Researcher: The target is a Crp/Fnr family transcriptional regulator from Ramlibacter.

Target sequence: MREEPLLSAQERAAICGGRWFAGLAPTLRHDLLRVLRVRRHADGECIFERGAPALEWLGCAAGAVRIASTTPAGKELTLTYVRPGRWFGDPPLAAETVRSHDAFAQGPATTVAVSRAHLLDVLRAHPDFAVALVQLQGLRLQQAFGLLEDVASLTLRARLARQLLHLMRGHGEACRGGEVRIALRLQQHRLAELIGCSRQRVNEQLRALAADQVIRREKGLLVVRSPHRLQDVAASGSH

Starting binder sequence: MSEKEKIKKLKKEMEEIQKEFFENVNVDDPDQLEKFAKKMLEILETLSSAFPITAFFMKKYKEVLNFLVKRR

Predicted structure:
Amino acid sequence: MREEPLLSAQERAAICGGRWFAGLAPTLRHDLLRVLRVRRHADGECIFERGAPALEWLGCAAGAVRIASTTPAGKELTLTYVRPGRWFGDPPLAAETVRSHDAFAQGPATTVAVSRAHLLDVLRAHPDFAVALVQLQGLRLQQAFGLLEDVASLTLRARLARQLLHLMRGHGEACRGGEVRIALRLQQHRLAELIGCSRQRVNEQLRALAADQVIRREKGLLVVRSPHRLQDVAASGSH
Amino acid sequence: MSEKEKIKKLKKEMEEIQKEFFENVNVDDPDQLEKFAKKMLEILETLSSAFPITAFFMKKYKEVLNFLVKRR
């Protein structure tokens, strides 16, 4: 890089307004912000690979990060999308930490990074930071339980609706008439991976939601025509 | 026990353990930290055995828990 990148006002607001980060003590927030390095990624760029040395802890400041894993059979699975204001990657607390998953930019993305050295310095200066990291991992576990509950108890239609709501809240752009465009280009197979079903079944449900005028397409993006109706679909589909 | 019931039970147990810990946390009490870590690791192991897709979440959580305990 010929120039050191800086966070835009929107990117800084995303980091500072993240629920976990905003709950930290002010002096801890200050010290973390002072040590962040900013990186910008092109669409599809590999941010890190499973098994590589984990030298930095990362957060999403703009765009989206796709978290993926590869099965023993070589099949890639999308585990989640990280939206702005959220942190990802393994904190490299031990010297031999390796990445537990792959991370790719989904569309252009901005990340922030904290080196292992700076992470340890902040931990020494702030005894409660380790507790805050446990809280952060608890939030990740809650997300895992949410996925398990959805698969165990909701219809496919309801699971798709919940995922579209999550994407809308993380990447939504207001349109005319109360519609919300999901400003994240998603291939159907990635959405199928996220929900845990076949591509054909996701396509069937997308067509059904479109026929019910809950969603539509515009220039290759999904538009939520009625957030209220999408919420109703997500709430009504228990087995 | 159905998968739905098993997931709900594990979630509730985890939430209770975490709530008790965060409401009463004392970073200088090694017995409290070790007790919390043991309870959470048991839940994480059960979760990983029953639902292997959760293993990467468990690995991250386990690493932070071990770090928390070793700080004492």
């Amino acid at each position: 890089m010929r120039e050191e990148p800086l966070l835009s006002a929107q990117e800084r607001a995303a980091i500072c307004g993240g629920r976990w980060f905003a709950g930290l003590a002010p002096t801890l927030r200050h010290d973390l912000l002072r040590v962040l390095r900013v990186r910008r990624h092109a669409d599809g760029e590999c941010i890190f690979e499973r098994g590589a040395p984990a030298l930095e802890w990362l957060g999403c400041a703009a765009g989206a990060v796709r978290i993926a894993s590869t099965t023993p059979a070589g099949k890639e699975l999308t585990l989640t999308y990280v939206r702005p204001g959220r942190w990802f990657g393994d904190p490299p607390l031990a010297a031999e930490t390796v990445r537990s998953h792959d991370a790719f930019a989904q569309g252009p993305a901005t990340t922030v990074a904290v080196s292992r050295a700076h992470l340890l310095d902040v931990l020494r200066a702030h005894p409660d930071f380790a507790v805050a990291l446990v809280q952060l991992q608890g939030l990740r576990l809650q997300q895992a339980f949410g996925l398990l509950e959805d698969v165990a108890s909701l219809t496919l239609r309801a699971r798709l609706a919940r995922q579209l709501l999550h994407l809308m809240r993380g990447h939504g752009e207001a349109c005319r008439g109360g519609e919300v465009r999901i400003a994240l280009r998603l291939q159907q197979h990635r959405l199928a991976e996220l929900i845990g079903c076949s591509r054909q079944r996701v396509n069937e449900q997308l067509r059904a939601l479109a026929a019910d005028q809950v969603i539509r397409r515009e220039k290759g993006l999904l538009v939520v025509r009625s957030p209220h109706r999408l919420q109703d679909v997500a709430a009504s589909g228990s087995h | 026990m159905s998968e739905k019931e098993k997931i709900k039970k594990l979630k509730k147990e985890m939430e209770e353990i975490q709530k008790e810990f965060f409401e009463n946390v004392n970073v200088d009490d090694p017995d409290q930290l070790e007790k919390f870590a043991k309870k959470m690791l048991e839940i994480l192991e059960t979760l990983s055995s029953a639902f292997p897709i959760t293993a990467f979440f468990m690995k991250k959580y386990k690493e932070v828990l071990n770090f928390l305990v070793k700080r004492r």

Modeller: All structures and binding outcomes here are computed, with no measured affinities behind them.

Researcher: What does K to Q at binder position 60, in helix 3, do?

Modeller: Predicted affinity rises. The lysine lay against target D90 but near the positive R140. Glutamine keeps D90 and adds P91, probably while relieving that repulsion. This becomes the working design.

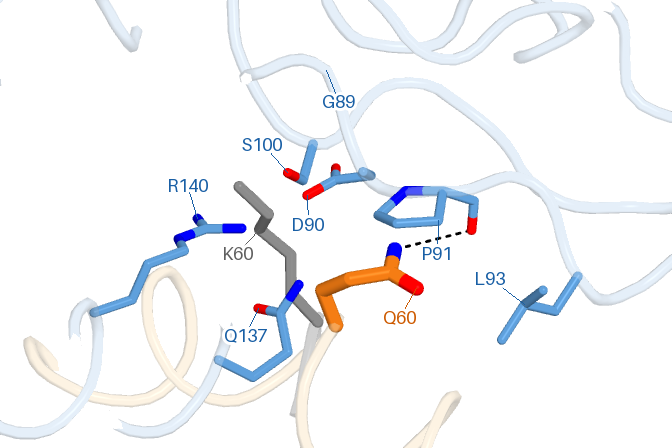
K to Q at 60 near target D90, P91 and R140, with the old side chain gray, the new orange and the target blue. Each close-up shows one of several predicted models, with close polar atoms joined by dashes; a bond that most other predictions lack is treated as absent in the text.

Researcher: And V to I at position 64, on the same helix?

Modeller: Predicted affinity falls, so valine stays. Isoleucine keeps target L93 and L133 but trades V134 for P91 and Q137. The extra carbon may fit this hydrophobic patch poorly.

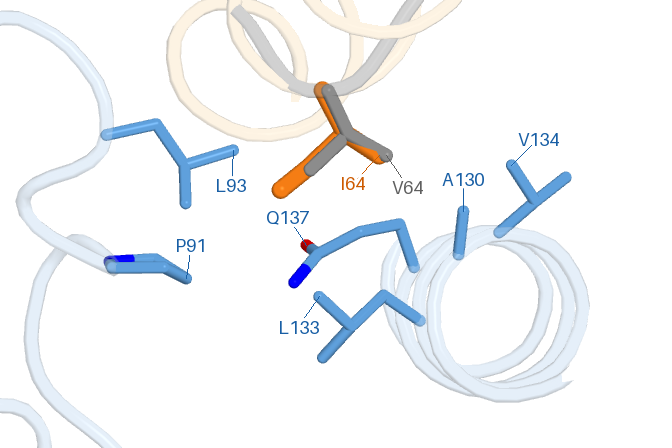
V to I at 64, among target P91, L93, L133, V134 and Q137.

Researcher: What about F to Y at position 56?

Modeller: Predicted affinity holds level. Both rings rest on target L79 and H101, and tyrosine also reaches I67, without evident benefit. Phenylalanine remains.

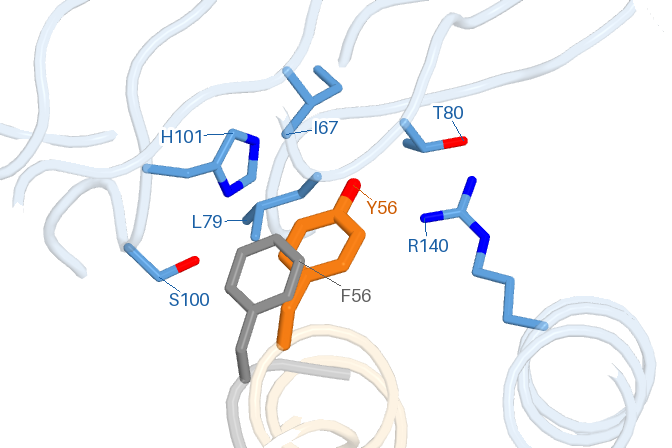
F to Y at 56, beside target I67, L79 and H101.

Researcher: Suppose we change Q to E at position 60.

Modeller: There is little difference in predicted affinity. Glutamate forms a salt bridge with target R140 and a hydrogen bond to the G89 backbone, but sits near the negative D90. These effects may cancel, and glutamine stays.

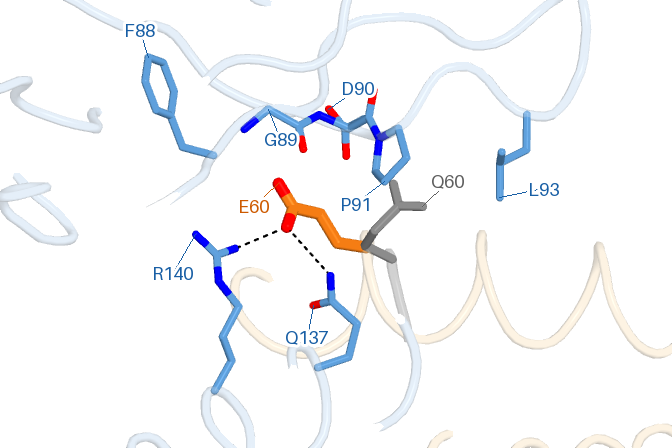
Q to E at 60, with target G89, D90 and R140.

Researcher: How does Y to F at position 61 fare?

Modeller: It lowers predicted affinity and is dropped. Both rings meet target V134, Q137, G138 and L141. The hydroxyl seems to matter, though these contacts don't show why.

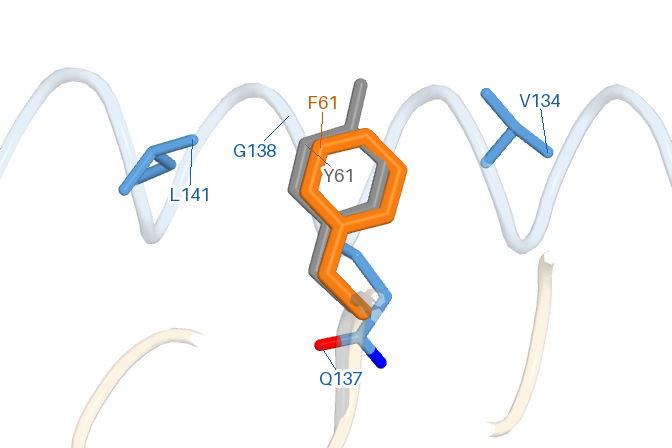
Y to F at 61, against target V134, Q137, G138 and L141.

Researcher: And K to M at position 4, in helix 1?

Modeller: Predicted affinity barely moves. Lysine only grazes target S153, while methionine settles against E149, which binder K11 stops touching. The position looks peripheral, and we keep lysine.

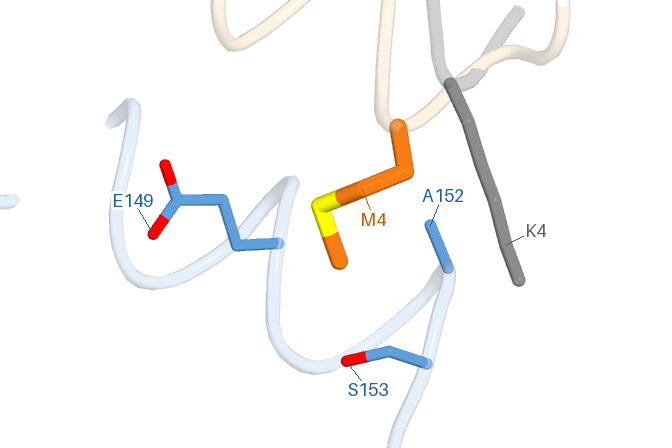
K to M at 4, near target E149 and S153.

Researcher: What happens with F to P at position 57?

Modeller: Predicted affinity is essentially unchanged. Proline keeps target A144 and adds L141, suggesting that an aromatic ring is dispensable here. Prolines are often tolerated near the start of a helix, as this one is. It isn't adopted.

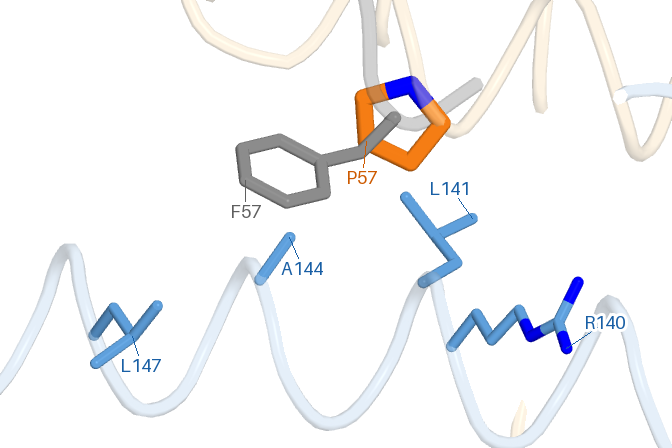
F to P at 57, beside target L141 and A144.

Researcher: What about L to I at 10, Q to R at 18 and Q to M at 60 together?

Modeller: Predicted affinity falls sharply, and no reliable bound arrangement emerges. Previously, binder L10 met target F145, Q18 brushed G138 and L141, and Q60 met D90 and P91. No single change can be blamed, and all are discarded.

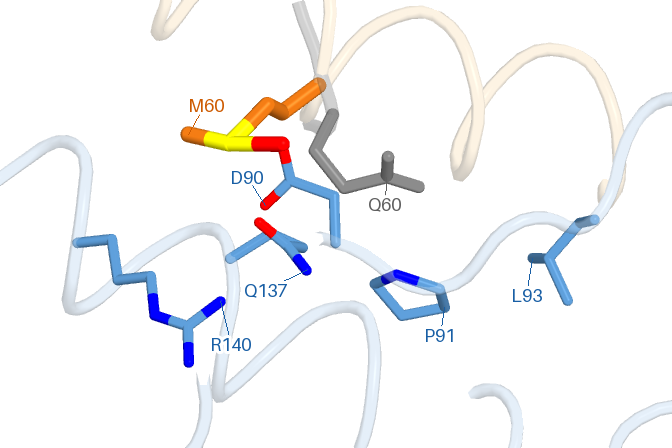
Q to M at 60, with target D90, P91 and R140.

Researcher: And Y to M at position 61?

Modeller: Predicted affinity falls. Methionine gives up the ring's seat on target V134, Q137, G138 and L141 and touches R140 instead. As phenylalanine also did worse, both ring and hydroxyl may count, so tyrosine stays.

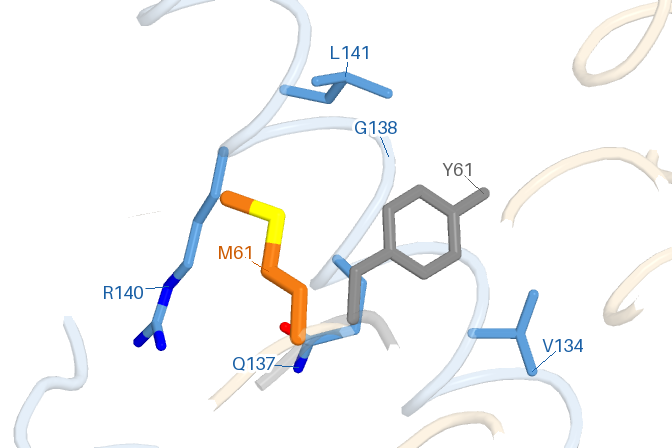
Y to M at 61, near target Q137, R140 and L141.

Researcher: What does I to M at position 7 do?

Modeller: It leaves predicted affinity about where it was. Both lie against target F145 and L148, so another sizeable hydrophobic side chain apparently serves. We keep isoleucine.

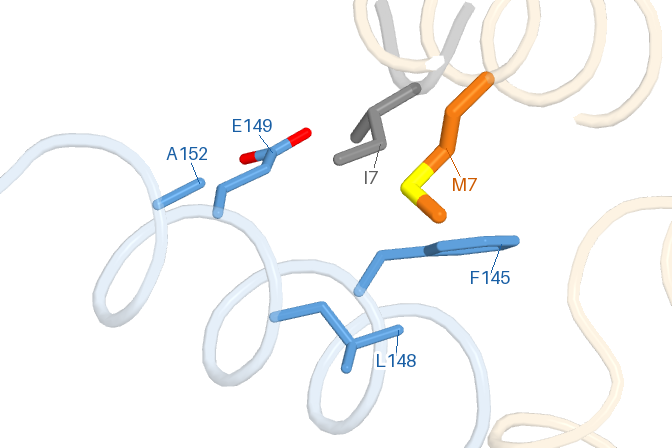
I to M at 7, against target F145 and L148.

Researcher: And R to K at position 71, near the binder's C-terminus?

Modeller: Predicted affinity stays much the same. Arginine hydrogen bonds to the backbone of target P127, whereas lysine finds no lasting partner. That bond probably contributes little, though arginine remains.

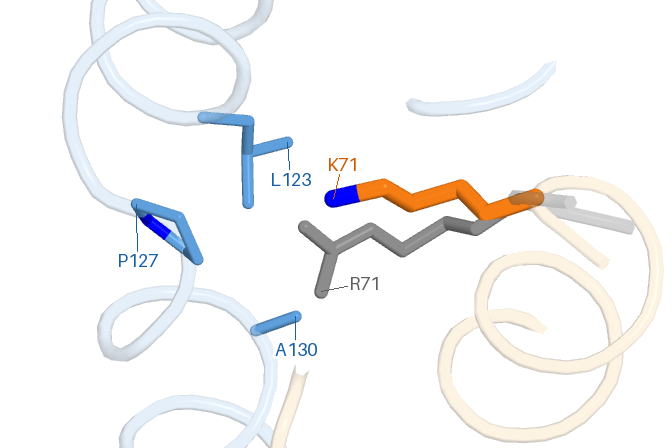
R to K at 71, near target P127.

Researcher: How about M to F at position 14, in helix 1?

Modeller: Predicted affinity goes up. Phenylalanine keeps methionine's partners, target L141 and F145, and extends to G138 and Q142, while binder E15 gains a hydrogen bond to Q142. A broad, rigid ring plausibly covers this helix face better. It joins the working design.

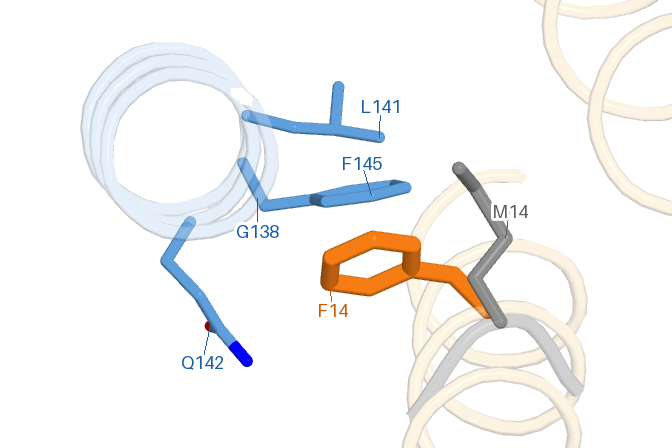
M to F at 14, with target G138, L141, Q142 and F145.

Researcher: What of Q to L at 18, F to I at 51 and Y to R at 61?

Modeller: Predicted affinity drops steeply, with no trustworthy placement of the binder. Before, binder Q18 skimmed target V134 and G138, F51 met L148, and Y61 covered the patch from V134 to L141. Losing the tyrosine is a plausible cause, given its other replacements, but isn't isolated. None is kept.

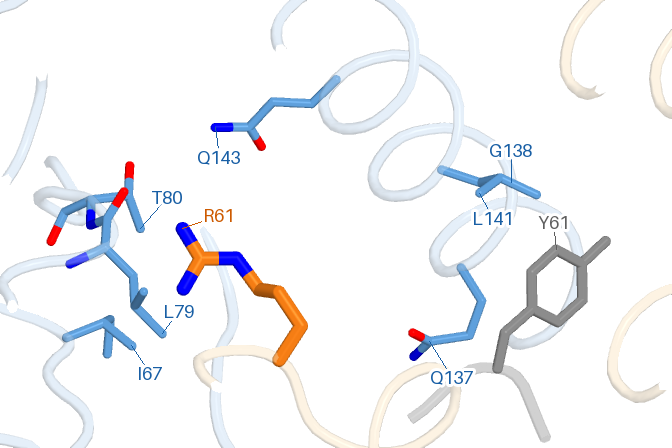
Y to R at 61, overlaid on the earlier design's pose, near target Q137, G138 and L141.

Researcher: And I to A at 7, V to F at 25 and Q to K at 60?

Modeller: Together they reduce predicted affinity, so we leave them. Alanine loses target L148, while phenylalanine touches V131 as valine did. Lysine forms a salt bridge with D90, yet the set still does worse, and the individual effects can't be separated.

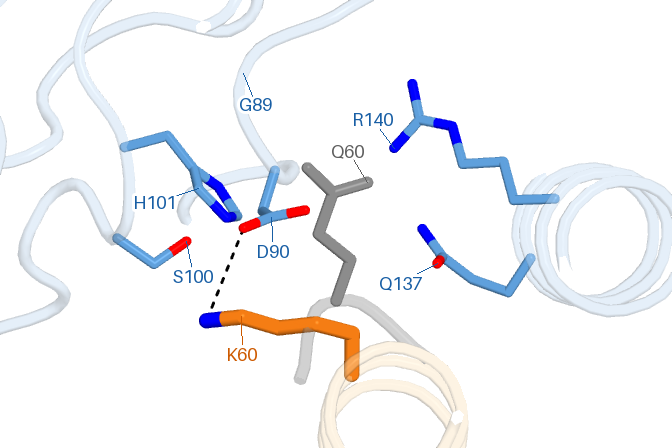
Q to K at 60, near target D90 and R140.

Researcher: What about I to T at position 7 alone?

Modeller: Predicted affinity falls. Threonine fails to hold target L148, and binder E15 loses its hydrogen bond to Q142. A short, polar side chain probably suits this greasy spot poorly. Isoleucine stays.

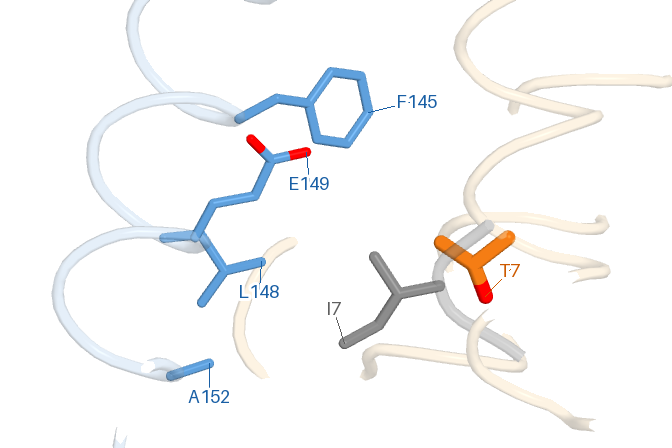
I to T at 7, beside target F145 and L148.

Researcher: How do T to V at 54, F to V at 57 and F to Y at 67 fare?

Modeller: Predicted affinity rises substantially. V54, in the loop before helix 3, keeps target L148 and adds A144. V57 moves from A144 to R140 and L141, and Y67 adds A130 to L93 and L123. Closer hydrophobic packing may explain the gain, but no change earns individual credit. All three enter the working design.

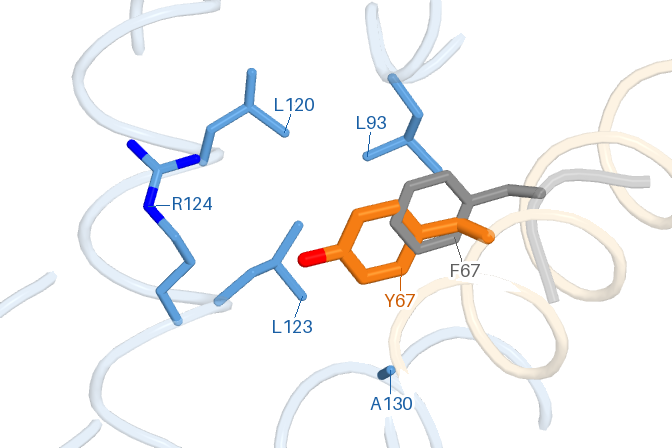
F to Y at 67, among target L93, L123 and A130.

Researcher: And I to V at 7, V to L at 25 and E to P at 63?

Modeller: The result is a large fall in predicted affinity. V7 retains target L148, and L25 reaches V131, which V25 no longer held. P63, like the glutamate, only skims P91 and L93. Contacts explain little here, though a proline well inside helix 3 could distort it. The set is rejected.

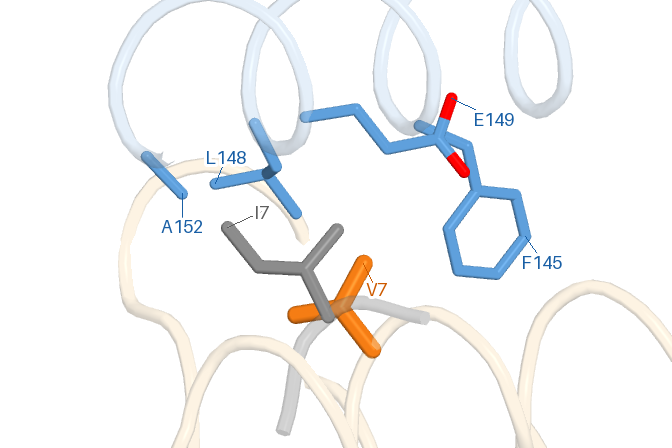
I to V at 7, near target F145 and L148.

Researcher: Which design comes out best overall?

Modeller: The one with F14, V54, V57, Q60 and Y67. Its predicted affinity is far above the starting binder's, and its interface is modelled with confidence.

Final sequence: MSEKEKIKKLKKEFEEIQKEFFENVNVDDPDQLEKFAKKMLEILETLSSAFPIVAFVMKQYKEVLNYLVKRR

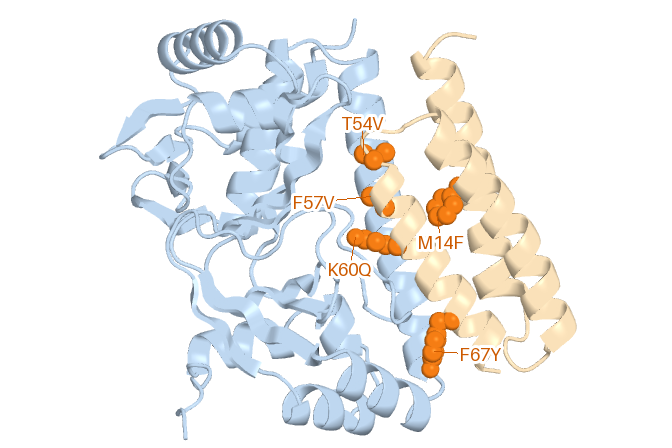
The whole final complex, with the target pale blue, the binder pale orange and side chains differing from the start as orange spheres.

Researcher: What does this target want from a binder?

Modeller: The predictions favor hydrophobic cover along the target helix from V131 to L148. On the binder, that means phenylalanine at 14 over target L141 and F145, isoleucine or methionine at 7 against L148, tyrosine at 61 over V134 to G138, and compact valine at 64. Valines at 54 and 57 with tyrosine at 67 are favored as a set. Between target D90 and R140, binder position 60 does better with glutamine or glutamate than lysine, while positions 4, 56 and 71 tolerate the alternatives tried.

The predictions argue against replacing binder Y61, enlarging V64 or putting a small polar residue at 7 and, less certainly, against proline in the middle of helix 3.